# Mutational analysis of a minibinder against a DUF6894 protein

The target is a DUF6894 domain-containing protein from Devosia sp. Leaf64. Its binding site combines β-strands, an adjoining valine-rich loop and one face of a helix.

Target sequence: MITSEHQRKSAVSLMETPMPMFFFDTVEQDGRVSRDVVGVELADSQHALATASRTLLDSVQENGMSHINFKVQVIVRDESGHEIGRRDAAMTGSNADTSGSY

Starting binder, 91 residues: PPPPRVRARARRIGDDEWEIIIEIDPDAPAPENEEYSVSFLPPGSSPLIIFRFPPNADVEPEEVEIDGYRIVLGKDPDDDNIIRVIIRRLN

A model of the two together, with the target as the first chain:
Amino acid sequence: MITSEHQRKSAVSLMETPMPMFFFDTVEQDGRVSRDVVGVELADSQHALATASRTLLDSVQENGMSHINFKVQVIVRDESGHEIGRRDAAMTGSNADTSGSY
Amino acid sequence: PPPPRVRARARRIGDDEWEIIIEIDPDAPAPENEEYSVSFLPPGSSPLIIFRFPPNADVEPEEVEIDGYRIVLGKDPDDDNIIRVIIRRLN
């Protein structure tokens, strides 16, 4: 596989492009914003939005273990500070009212 | 526009190790209702790991393990306005 590896190294070098940076702000249910100051390099907006979805779902799992009502949000910004999308999730629930006879 | 209160940078410092440096300007105004966060994407199709901290760099040293990573966070020993985060993959 020596020739195959050599060819792959050359092809990768020829196709190298700068990867854009994306920032992921989170919004708590009281409206408080946590501003992402580092960011992550990802191939494009579609990958960034997919990453936001996976991150949101993980947050829902964590919150849902101890809360029956909550809202979480992930906002994606590009390097210019422009919002390219967001992902929102909420859980609403109730417990039966056992104090009443109705 | 005023200079940013917080500047951050991340770099890979080894095959399985990353350093994040967060610099906070104590003279810049801090909004009362704003937090800062750091995002780190573990290799693969993982959710982000997100750390939140107050805008005043008032952090205690902390070490946690999340999703197979060890994360060490604390103030820089030489500058109280710098937070260092070291992320190392276990195994």

The binder's third strand and the loop preceding it form backbone hydrogen bonds with target Val33, Arg35 and Val37. The following loop places binder Pro47 and Leu48 against the target helix. All structures and outcomes described here are computed predictions, unverified by measurement. Each variant is built from and compared with the reference, the best design up to that point.

## 1. S46N and L48I

The S46N/L48I variant is predicted to lose affinity for the target. In the reference, binder Ser46 grazes target Arg54, while Leu48 rests against target Phe24, Thr51 and Thr55. The variant cannot be placed reliably. A β-branched isoleucine may fit this surface poorly, but neither mutation is tested alone.

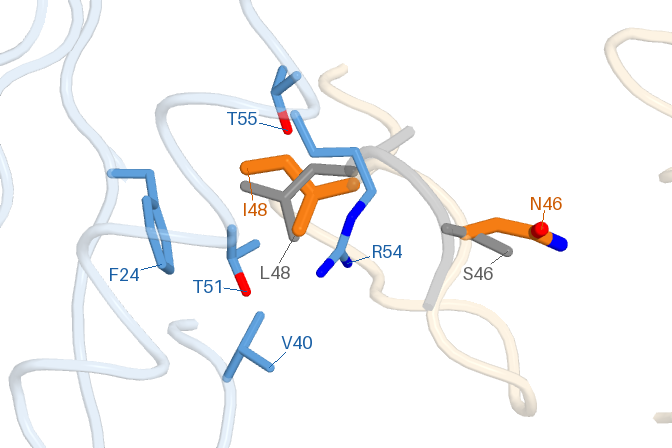
S46N and L48I near target Phe24, Thr51, Arg54 and Thr55, with old side chains gray, new ones orange and target residues blue. Each close-up shows one of several predicted models, with close polar atoms joined by dashes; only those that persist from model to model count as bonds in the text.

## 2. S45Q

Following S45Q, the binder is expected to bind about as tightly as the reference. Ser45 only brushes target Arg54, whereas Gln45 lies against it, and binder residues 45 and 46 gain backbone hydrogen bonds to it. These additions bring no evident benefit, and the mutation is not retained.

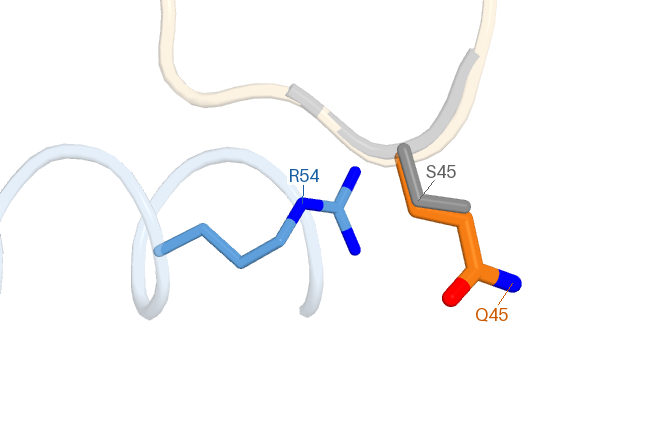
S45Q beside target Arg54.

## 3. L41H

Once L41H is introduced, binding is expected to decrease sharply. Binder Leu41 makes a hydrophobic contact with target Val40, and the variant has no dependable binding mode. A rigid, polar ring is plausibly a poor partner for that valine.

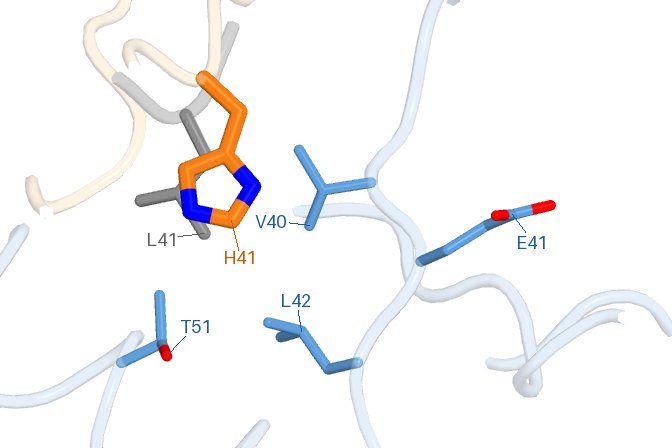
L41H with target Val40, Glu41, Leu42 and Thr51.

## 4. P47W

The P47W variant is predicted to roughly keep the affinity of the reference. Pro47 touches target Arg54 and Asp58, while the larger tryptophan retains only Arg54. Nearby, binder Ser39 gains a hydrogen bond to target Asp36 as Ser37 loses one. The position appears to tolerate bulk without profiting from it, and proline stays.

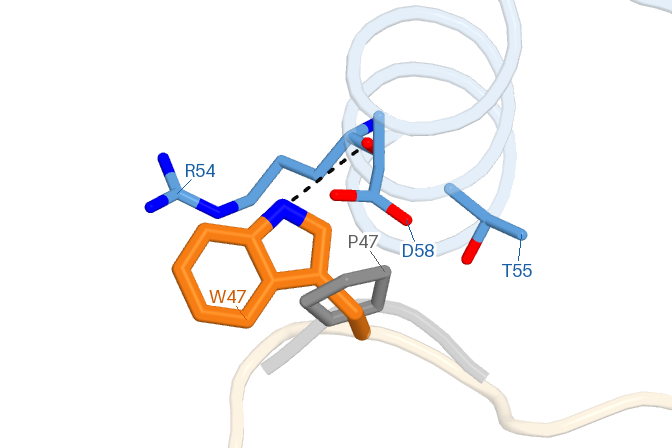
P47W with target Arg54, Thr55 and Asp58.

## 5. L41K

Following L41K, modelled binding is about as tight as before, and the reference is unchanged. Lysine preserves leucine's contact with target Val40 and also reaches target Leu42 and Thr51. Its flexible hydrocarbon stem probably substitutes for leucine in a way that histidine's ring cannot.

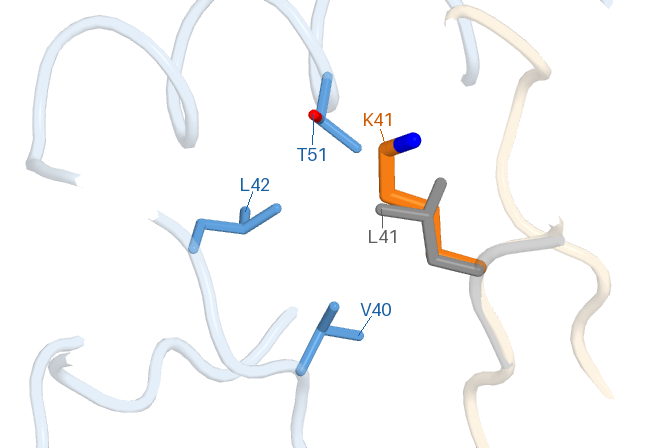
L41K beside target Val40, Leu42 and Thr51.

## 6. L41I

With L41I in place, binding is expected to fall far below that of the reference. Leucine sits against target Val40, but its isomer yields no credible complex. Hydrophobicity alone therefore seems insufficient: the results at binder position 41 suggest a need for a flexible chain without a ring or β-branch.

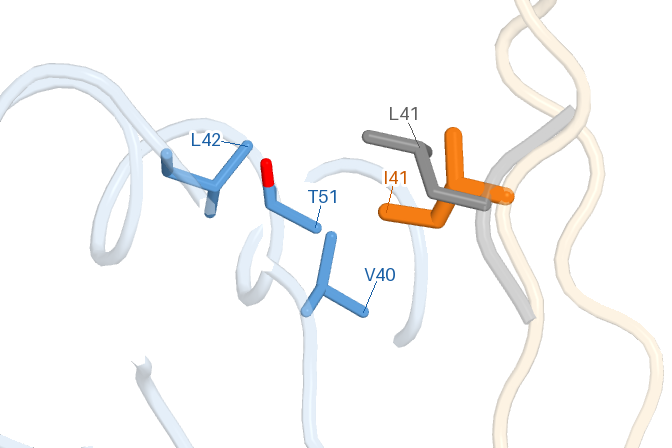
L41I beside target Val40, Leu42 and Thr51.

## 7. E35Q

The E35Q variant is predicted to gain affinity and becomes the reference. Glutamine gives up the salt bridge to target Arg32 but keeps the packing against target Arg32 and Ser34 and the hydrogen bonds to target Val33, Ser34 and Arg35. These contacts do not explain the gain. One possibility is that removing a negative charge eases repulsion from target Glu28 and Asp30.

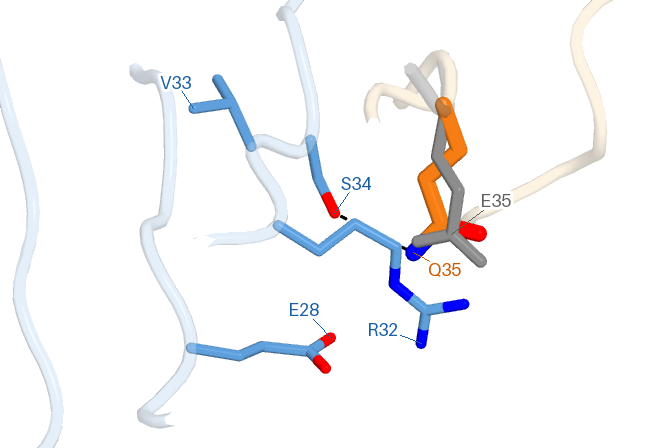
E35Q with target Glu28, Arg32, Val33 and Ser34.

## 8. E34Y and Q35S

Following E34Y and Q35S, the binder is predicted to bind much less tightly. In the reference, Glu34 forms a salt bridge with target Arg35, and Gln35 lies along target Arg32 and Ser34. The variant's placement is uncertain. Tyrosine cannot form the ion pair and serine offers less packing surface, so either or both may be responsible.

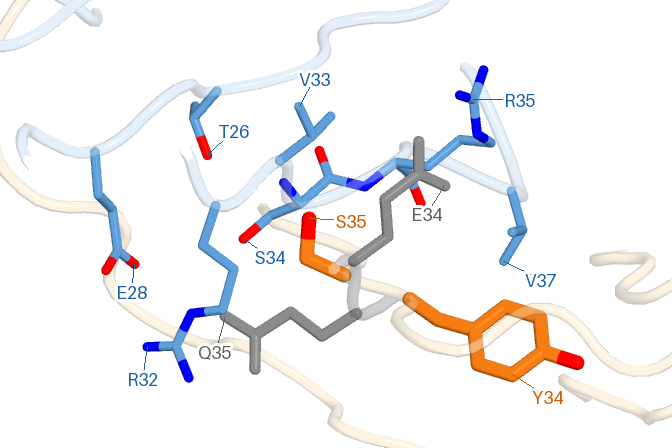
E34Y and Q35S, overlaid on the earlier pose, near target Arg32, Val33, Ser34 and Arg35.

## 9. S39R

Once S39R is made, binding is expected to drop steeply. Ser39, on the binder's third strand, hydrogen-bonds to target Asp36. Although arginine could in principle pair with that aspartate, no reliable complex emerges, suggesting too little room for a long side chain.

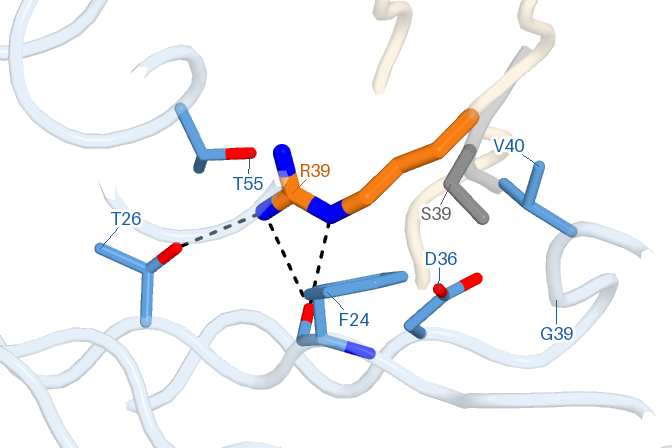
S39R among target Phe24, Thr26, Asp36 and Gly39.

## 10. Q35R and S46D

The Q35R/S46D variant gains predicted affinity, and both mutations are carried forward. Binder Arg35 still contacts target Arg32 and Ser34, but loses the backbone bond to target Val33 and brings a like charge near Arg32. Asp46 only skims target Arg54, to which Ser46 made a backbone hydrogen bond.

The binder also shifts. Its Ile50 now meets target Thr26 and Thr55, and its Ser39 bonds to the backbone of target Gly39, while binder Glu34, Ser37 and Leu48 lose polar contacts. The new packing may outweigh these losses, though neither mutation can be credited individually.

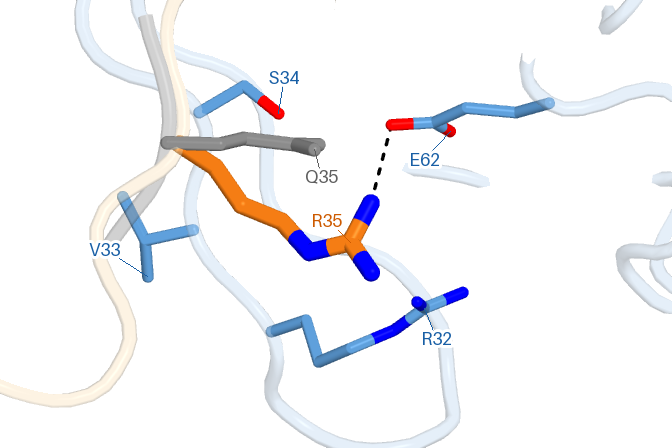
Q35R, with the old binder overlaid on the new pose, near target Arg32, Val33 and Ser34.

## 11. S39E and I50A

Following S39E and I50A, computed binding is far weaker, with no well-defined complex. In the reference, Ser39 hydrogen-bonds to target Asp36 and Gly39, and Ile50 covers target Thr26 and Thr55. Glutamate may crowd and repel the aspartate, while alanine removes most of a packing side chain. Their contributions cannot be separated.

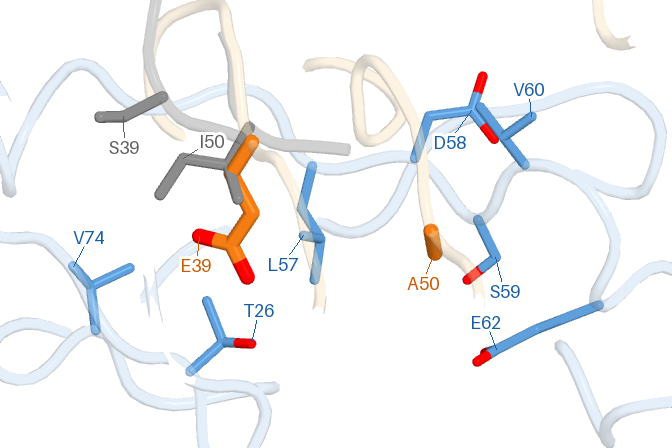
S39E and I50A, overlaid on the earlier pose, with target Thr26, Leu57, Asp58 and Val60.

## 12. D67R

Once D67R is added, binding is expected to increase, and this variant becomes the reference. Binder Asp67 has no stable target contact, and arginine only grazes target Asp58. The binder shifts again: its Arg35 meets target Glu28, and its Leu48 reaches target Val40 and regains a backbone hydrogen bond to target Thr55, which Ile50 no longer touches. The benefit may be indirect, arising from this repositioning or from a better charge match with an acidic target.

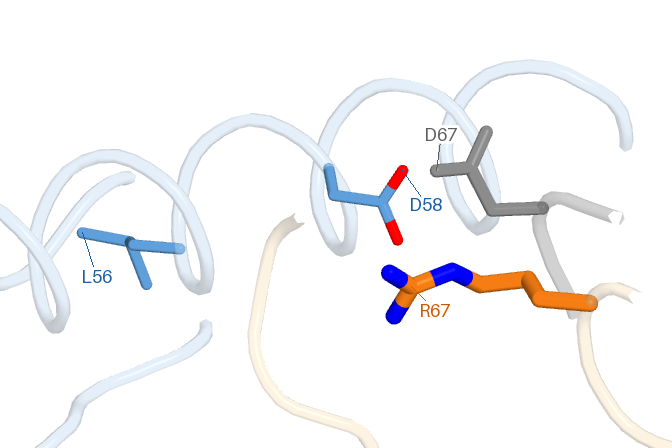
D67R with target Leu56 and Asp58.

## 13. S37L

The S37L variant is predicted to lose much of its affinity. Leucine keeps serine's backbone bonds to target Arg35 and Val37 and adds contact with target Thr26, Ser34 and Asp36. Despite other gains nearby, binder Arg35 loses its packing against target Glu28 and its salt bridge to target Asp30, and Ser39 loses its backbone bond to target Asp36. A bulky hydrophobe against this polar patch probably disturbs its neighbors.

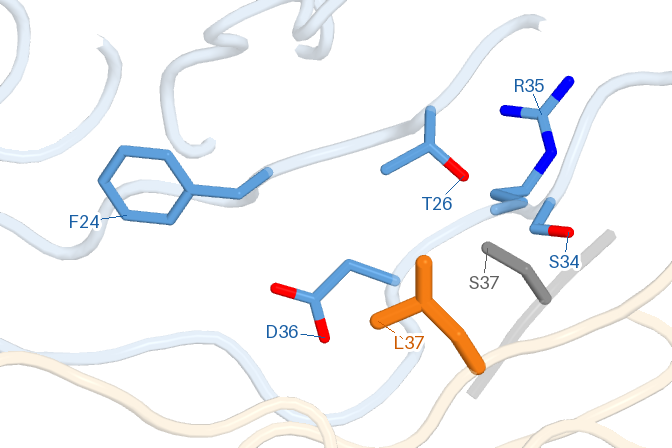
S37L with target Thr26, Ser34, Arg35 and Asp36.

## 14. D16G and S37L

Following D16G and S37L, the binder is modelled to bind far less tightly than the reference. Binder position 16 makes no lasting target contact as either residue. Leu37 again presses on target Thr26, Ser34 and Asp36, with the same neighboring losses. Since S37L alone has a similar effect, it is the likely cause.

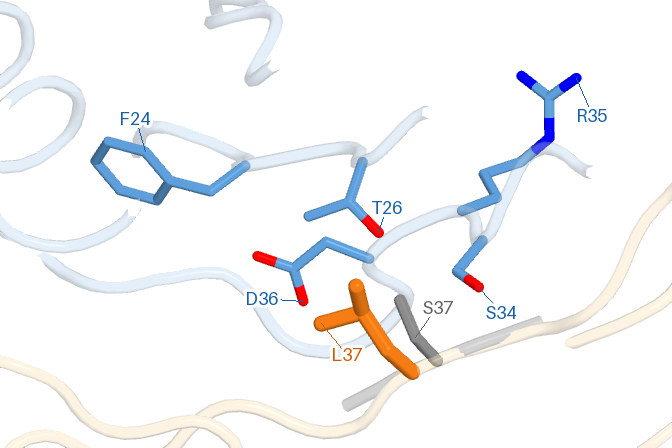
S37L near target Phe24, Thr26, Ser34 and Asp36.

## 15. R52P

With R52P, binding is expected to decrease greatly. Arg52, on the binder's fourth strand, rests against target Ser34, whereas proline scarcely reaches target Glu28 and Ser34. Binder Leu48 also loses its packing and hydrogen bond with target Thr55. Proline lacks a backbone NH and may distort the strand, which could explain this more distant loss.

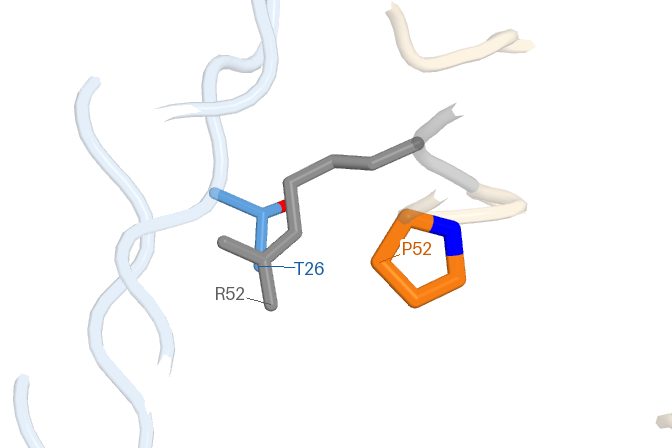
R52P, with the old binder overlaid on the new pose, near target Thr26.

## 16. A8F and Y36L

The A8F/Y36L variant suffers a large predicted loss of affinity. Binder Ala8 contacts target Val37 and Val38, but phenylalanine keeps only the latter. Leu36, like the tyrosine it replaces, touches target Val37. The binder moves, separating its Pro47 from target Arg54 and loosening its Leu48 from target Thr55. The phenyl ring may act as a wedge, although Y36L could also contribute.

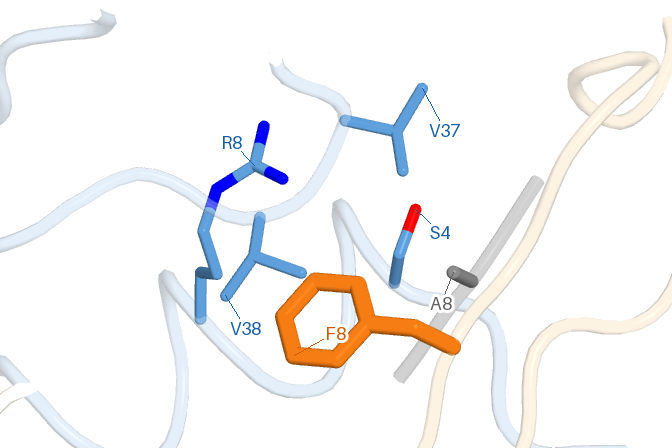
A8F with target Ser4, Arg8, Val37 and Val38.

## Final design and interface preferences

The best design is variant 12, which carries E35R (by way of E35Q), S46D and D67R. It is predicted to bind far better than the starting design, and its interface is modelled with confidence.

Final sequence: PPPPRVRARARRIGDDEWEIIIEIDPDAPAPENERYSVSFLPPGSDPLIIFRFPPNADVEPEEVEIRGYRIVLGKDPDDDNIIRVIIRRLN

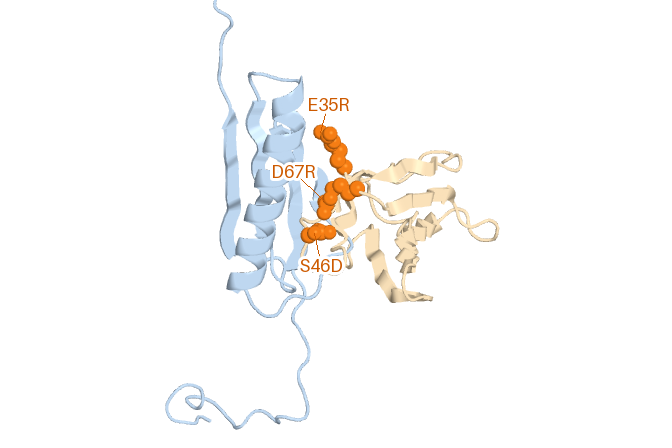
The final complex, with the target pale blue, the binder pale orange and side chains that differ from the start as orange spheres.

The predictions favor a binder strand that pairs with the backbone of target Arg35 and Val37 and carries small, polar side chains, here serines, at binder positions 37 and 39. Around it, binder Val6, Ala8, Tyr36, Val38 and Phe53 supply a largely nonpolar surface for target Val37 and Val38. Binder position 41 suits leucine or lysine against target Val40. Binder Leu48 spans target Phe24, Val40 and the helix, while Ile50 and Arg52 cover target Thr26 and Ser34.

The predictions also favor removing negative charge at binder positions 35 and 67. Glutamine improves on glutamate at 35, arginine there does better still when accompanied by S46D, and arginine improves on aspartate at 67. Binder positions 45 and 47 accept the larger residues tried, without benefit.

Binder changes to avoid are bulk at 37 or 39, histidine or isoleucine at 41, and proline at 52. Replacing Ala8, Glu34, Tyr36, Leu48 or Ile50 also looks risky, although that evidence comes only from paired mutations. Overall, predicted affinity appears to depend more on preserving the close fit of the paired strands than on adding contacts.